The target was a TfoX C-terminal domain-containing protein from Hyphomicrobiales, possibly a single domain of it.

Target sequence: MTKPVSHLRNLGPKTEYMLSEVDVCSEDDLRELGSVQAYQRLKFRFGRGVSILALYAMEACLRDCDWRVLSAEDKKELKANAELAS

Starting minibinder, 71 residues: NRRFSREEREKAAEHVRGTAAHPARLERRARAGVDPEIVERAIRGANKYLARAVREYGLERVYREAVRANQ

In silico complex, binder last:
């Protein structure tokens, strides 16, 4: 049984609300979509209300770690992928 | 027509094209052994979202072209 997005590590109520608005309603949804594509939906739907930290938080959720332990290399790669996916 | 500027429609078209690639990517993941129930749900969700975005901006032509490009 998959967890709702609202019960995922690193994801607070605001991020969970935003994800539901772009049809990401479960851990499985987020995992199959991936952090980069989820971030692109959020940026398109909410614009400047979505920071790069949301991308890191979603990736950390998928890795089951704290987003603060993502390396500088990881963050650089995530940012680059988010730019290419747009 | 007056609802969206040319720039806004171009941005939406870019988004639709990028989003249309996602179901094809999910099908490749299914061939790699990802849980079929998870993948089927994800494909339905991706198509539902894409349909909503296409309808909102009137981008049905862009959508059909993007789907064909991802076959």
């Amino acid at each position: 049984m998959t967890k709702p997005v609202s019960h995922l590590r690193n994801l607070g109520p605001k991020t969970e609300y935003m994800l539901s608005e772009v049809d990401v309603c479960s851990e499985d949804d987020l995992r199959e979509l991936g952090s980069v594509q989820a971030y692109q939906r959020l940026k398109f739907r909410f614009g400047r209300g979505v920071s790069i930290l949301a991308l890191y938080a979603m990736e950390a959720c998928l890795r089951d770690c704290d987003w603060r332990v993502l390396s500088a290399e990881d963050k650089k790669e995530l940012k680059a992928n988010a730019e290419l996916a747009s | 027509n007056r609802r969206f500027s040319r720039e806004e429609r171009e941005k939406a078209a870019e988004h639709v094209r990028g989003t249309a690639a996602h179901p094809a990517r999910l099908e490749r993941r299914a061939r790699a052994g990802v849980d079929p129930e998870i993948v089927e749900r994800a494909i339905r969700g991706a198509n539902k979202y894409l349909a909503r975005a296409v309808r909102e901006y009137g981008l049905e032509r862009v959508y059909r072209e993007a789907v064909r490009a991802n076959q």

The site on the target was largely helical. It mixed hydrophobic Val22, Leu33 and Phe44 with acidic Glu21, Asp29 and Glu32, polar Gln37 and Gln40, and basic Arg41 and Arg45, while a loop supplied Asp23. All structures and outcomes here were predicted rather than measured, and real binding may differ.

## Mutant 1: G45N

Gly45, in the binder's second helix, had no assignable partner because the starting design could not be placed reliably on the target. The predicted verdict on G45N was weakened binding. Placement stayed uncertain, so contacts offered no explanation.

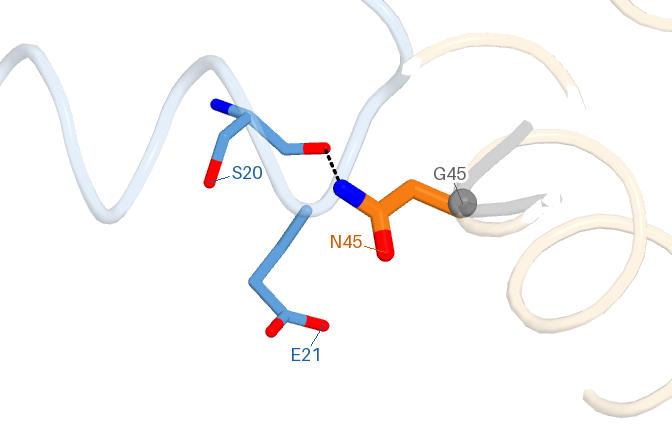
G45N near target Ser20 and Glu21, with the old binder laid onto the new pose (old side chain gray, new orange, target residues blue). Dashes in these pictures mark polar contacts in a single prediction; the text goes by what most predictions agree on, which may be fewer bonds.

## Mutant 2: A12L

Ala12, in the binder's first helix, likewise had no defined contacts. With A12L, engagement was expected to be impaired. The larger side chain brought no dependable pose, and the cause remained unclear.

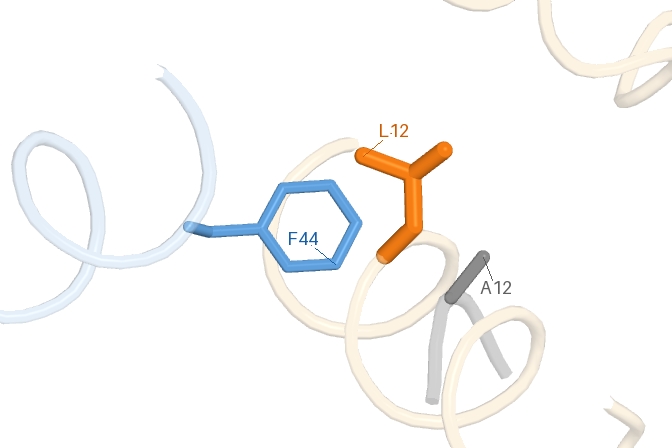
A12L beside target Phe44.

## Mutant 3: R29F and V34I

Binder Arg29 lay in the first helix and Val34 in a loop, neither with known partners. R29F with V34I rendered the binder less potent in the prediction. Again there was no interface to interpret, and the start remained the working design.

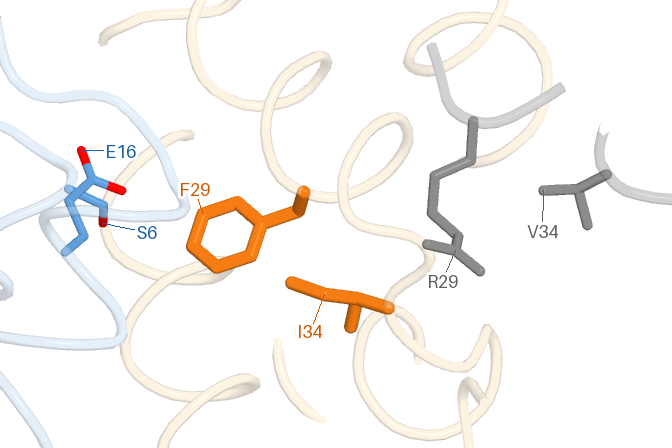
R29F and V34I with target Ser6 and Glu16, the old binder laid onto the new pose.

## Mutant 4: G45N and A46I

These mutations enlarged two small neighbors in the binder's second helix, both without defined contacts. Per the model, binding moved sharply upward, and this became the working design. Binder Asn45 hydrogen-bonded to the target's Asp23 backbone and Arg41, while Ile46 rested against target Leu33. Since G45N alone had hurt, isoleucine probably supplied a hydrophobic anchor that let those bonds form, although A46I was never tried alone.

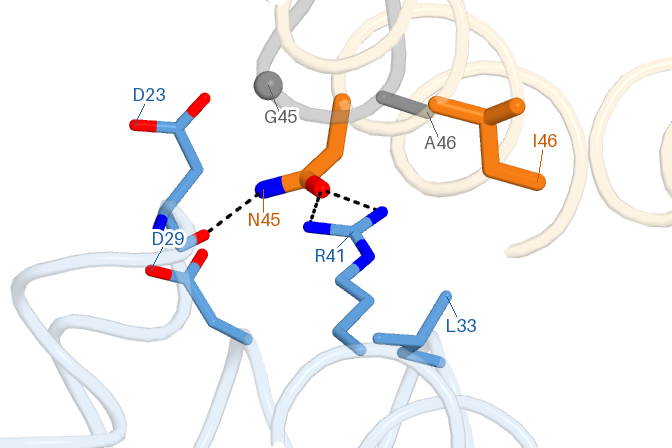
G45N and A46I among target Asp23, Asp29, Leu33 and Arg41.

## Mutant 5: Y49F and Y57Q

Further along that helix, Tyr49 lay against target Val22 and Arg41, and Tyr57 against target Phe44. The computed call on Y49F with Y57Q was greatly weakened binding. The binder lost its defined placement, perhaps for want of the first tyrosine's hydroxyl, the second's ring, or both.

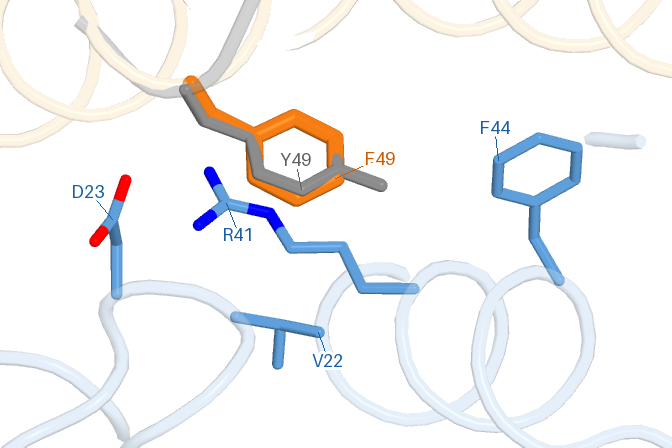
Y49F with target Val22, Asp23, Arg41 and Phe44, the mutant laid onto the earlier design's pose.

## Mutant 6: K48R

Lys48, in the binder's second helix, only grazed target Asp23. With K48R, engagement was predicted to be enhanced, and the mutation was kept. Arginine retained the positive charge near that carboxylate, but its contact was just as marginal and did not explain the gain.

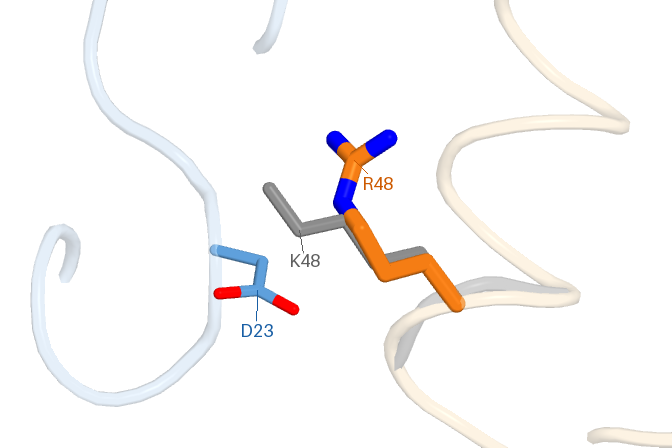
K48R beside target Asp23.

## Mutant 7: K11I and Y49A

Lys11, in the binder's first helix, brushed target Phe44, while Tyr49 covered target Val22 and Arg41. K11I with Y49A left the modelled binder far less potent than the working design. No reliable pose survived. Removing the tyrosine ring seemed the likelier cause, though the mutations were not separated.

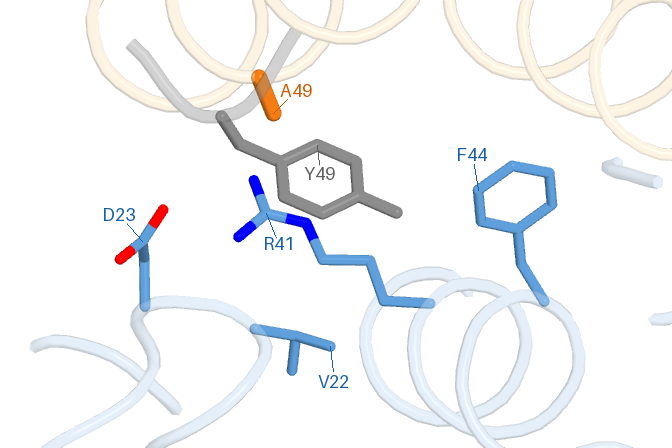
Y49A with target Val22, Asp23, Arg41 and Phe44.

## Mutant 8: H15Y and I46Y

His15, in the binder's first helix, met target Phe44, and Ile46 now touched target Leu33 and Gln37. When both became tyrosine, predicted binding fell steeply. The complex was no longer well defined; either bulkier ring might have crowded the interface.

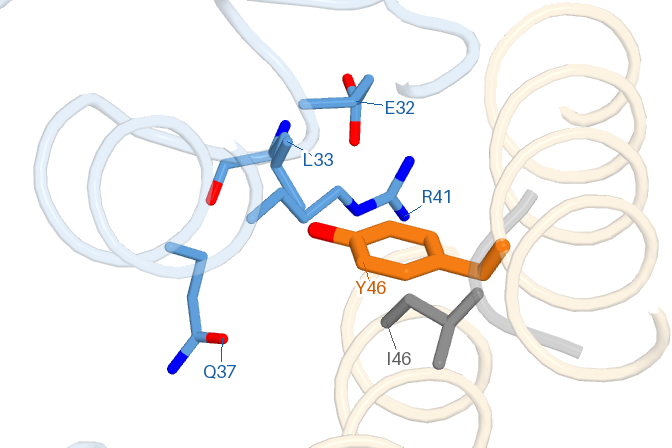
I46Y among target Glu32, Leu33, Gln37 and Arg41.

## Mutant 9: E14Q and N45R

Glu14, in the binder's first helix, scarcely reached target Ser86, while Asn45 bonded to target Asp23 and Arg41. The prediction for E14Q with N45R was much weaker binding. Gln14 stayed peripheral, but Arg45 formed a salt bridge with target Asp29, and binder His15 met target Arg41. Meanwhile, binder Ile38 and Ala42 left target Glu32, and Ile46 left target Leu33. The long arginine may have gained its ion pair at the cost of close packing.

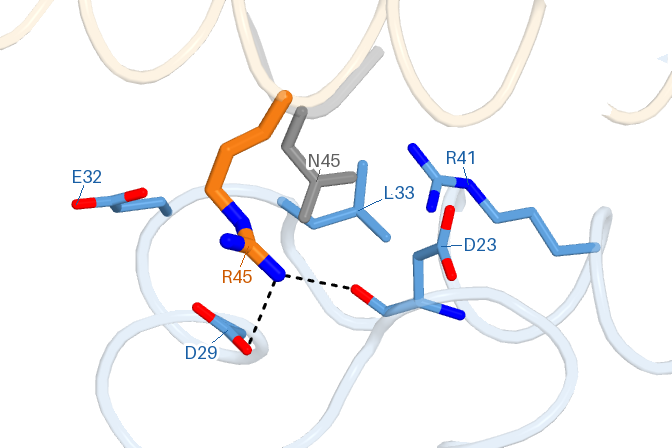
N45R among target Asp23, Asp29, Glu32, Leu33 and Arg41.

## Mutant 10: G18L and H22R

In the binder's first helix, Gly18 skimmed target Ala85 and Ser86, and His22 leaned on target Gln37. With G18L and H22R, engagement was expected to suffer. Leu18 added only a glancing touch on target Leu84, and Arg22 still met Gln37, leaving the decline unexplained.

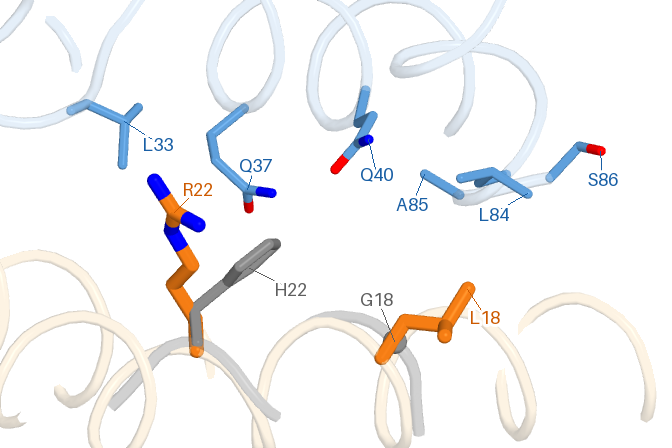
G18L and H22R with target Leu33, Gln37, Gln40 and Leu84 to Ser86.

## Mutant 11: N45E and Y57F

Binder Asn45 bonded to the target's Asp23 backbone and Arg41, and Tyr57 contacted target Phe44. N45E with Y57F made the binder far less potent by prediction. Its placement became uncertain. Glutamate cannot donate a hydrogen bond as asparagine does and might have been repelled by nearby target acids, but the lost tyrosine hydroxyl could also have mattered.

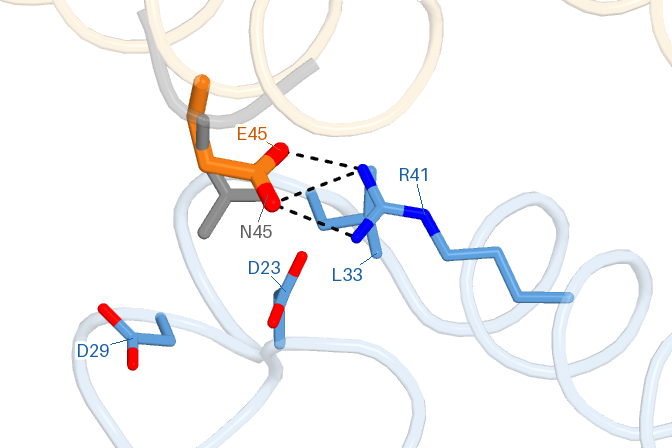
N45E among target Asp23, Asp29, Leu33 and Arg41.

## Mutant 12: I46L and Y49F

Binder Ile46 sat against target Leu33 and Gln37, and Tyr49 against target Val22 and Arg41. Per the model, binding after I46L and Y49F dropped sharply. These conservative mutations left no trustworthy pose, suggesting that branching at position 46, a polar group on the ring at 49, or both were important.

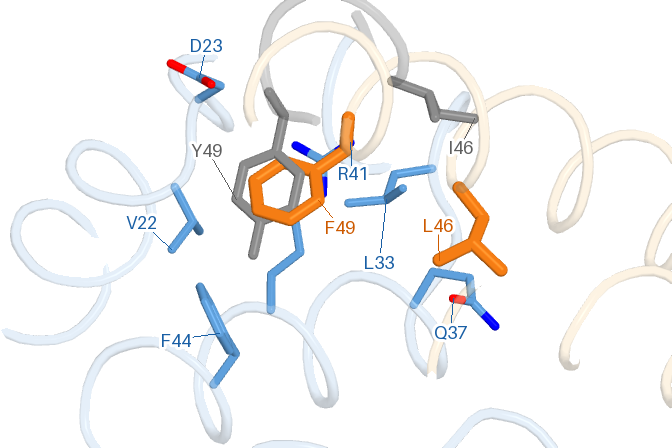
I46L and Y49F with target Val22, Leu33, Gln37 and Arg41.

## Mutant 13: H22I and A53L

Binder His22 touched target Gln37, whereas Ala53, in the second helix, had no consistent partner. The computed call on H22I with A53L was improved binding, and both entered the working design. Ile22 kept the Gln37 contact, Leu53 reached target Phe44, and binder Arg52 settled against target Asp23. Covering more of the phenyl ring plausibly helped, though neither mutation was tested alone.

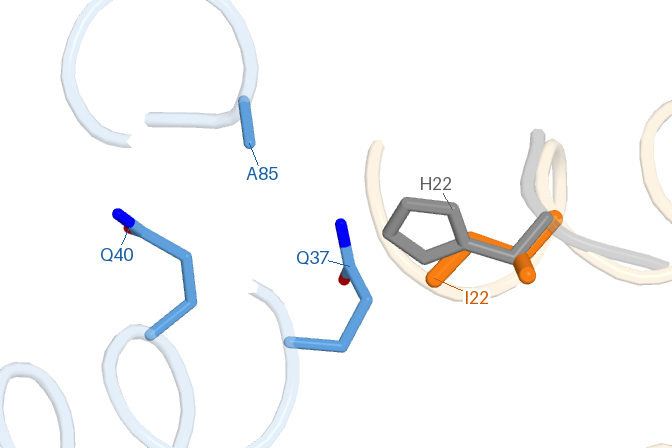
H22I with target Gln37, Gln40 and Ala85.

## Mutant 14: L53I

The binder's new Leu53 rested on target Phe44. With L53I, engagement was predicted to be roughly preserved, and leucine stayed. Isoleucine reached the same ring, so this position appeared tolerant of either branching pattern.

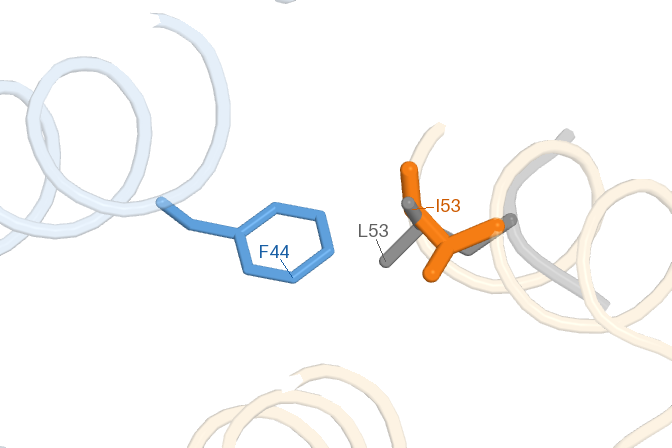
L53I beside target Phe44.

## Mutant 15: R41K and I46L

The binder's own Arg41, in its second helix, lay along target Glu32 and formed a salt bridge with it, while Ile46 met target Leu33. R41K with I46L rendered the modelled binder much less potent. Both new side chains kept their partners, but the salt bridge vanished and binder Ile38 parted from Glu32. Lysine may have lacked arginine's reach, or leucine may have shifted the helix.

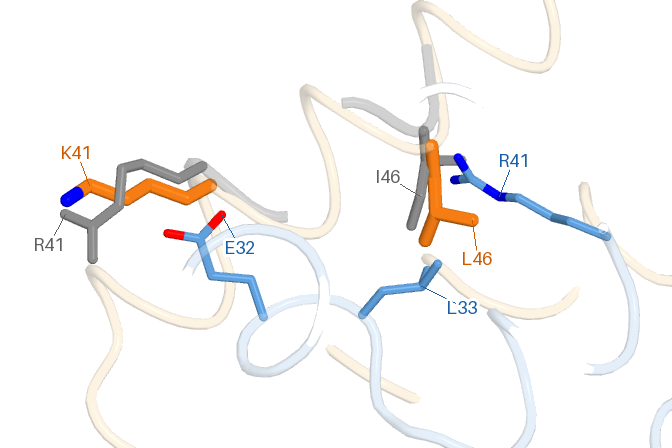
Binder mutations R41K and I46L with target Glu32, Leu33 and Arg41.

## Mutant 16: K11H

Binder Lys11 made only faint contact with target Phe44. After K11H, predicted binding moved neither clearly up nor down, and lysine was retained. Histidine lay more fully against the ring, apparently adding little where other side chains already covered it.

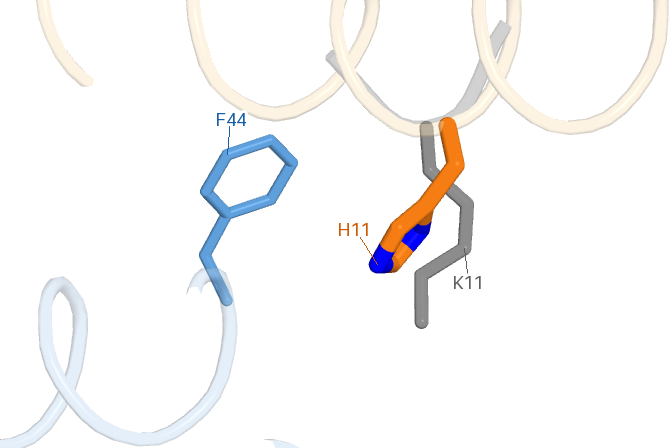
K11H beside target Phe44.

## Mutant 17: I22E and Y49W

Binder Ile22 contacted target Gln37, and Tyr49 contacted target Val22 and Arg41. The predicted verdict on I22E with Y49W was essentially unchanged binding, so neither was adopted. Glu22 still met Gln37, while Trp49 kept the tyrosine's partners and added target Asp23 and Phe44. Both mutations may have been neutral, or their effects may have cancelled.

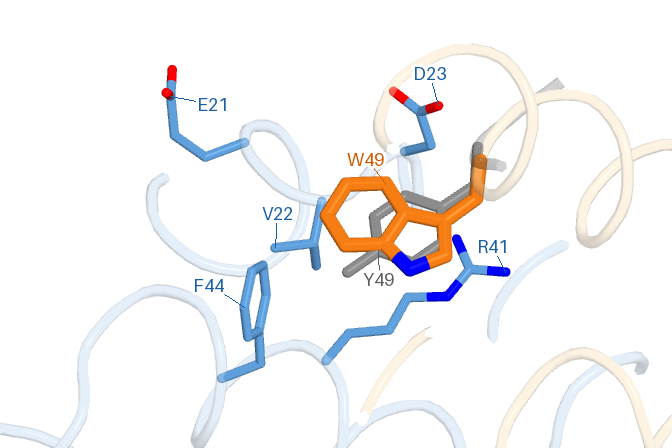
Y49W among target Glu21, Val22, Asp23, Arg41 and Phe44.

## What the predictions favored

The best design overall carried H22I, G45N, A46I, K48R and A53L. Its modelled interface was well defined, and it was predicted to bind far better than the start.

Final sequence: NRRFSREEREKAAEHVRGTAAIPARLERRARAGVDPEIVERAIRNINRYLARLVREYGLERVYREAVRANQ

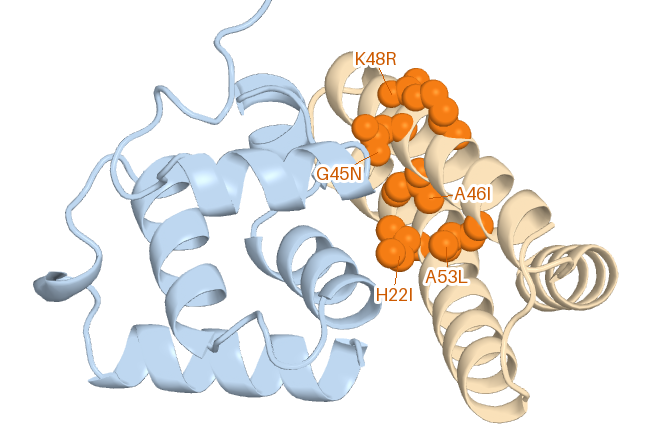
The final complex, with the target pale blue, the binder pale orange and side chains that differ from the start as orange spheres.

The predictions favored an interface carried mainly by the binder's second helix: isoleucine at 46 against target Leu33, asparagine at 45 bonding to target Asp23 and Arg41, and tyrosine, or possibly tryptophan, at 49 over target Val22 and Arg41. Arginine suited position 41, holding target Glu32 alongside binder Ile38 and Ala42. It also suited 48, and at 52 it formed a salt bridge with target Asp23. Leucine or isoleucine at 53 joined binder Ala12, His15 and Tyr57 around target Phe44.

The predictions argued against charged residues at 45, leucine or tyrosine at 46, alanine or phenylalanine at 49, lysine at 41, and replacing binder His15 or Tyr57. Each of these cautions came from double mutants, so individual blame remained uncertain. Added contacts alone did not ensure better predicted binding, and the favored designs kept the second helix seated against target Glu32 and Leu33.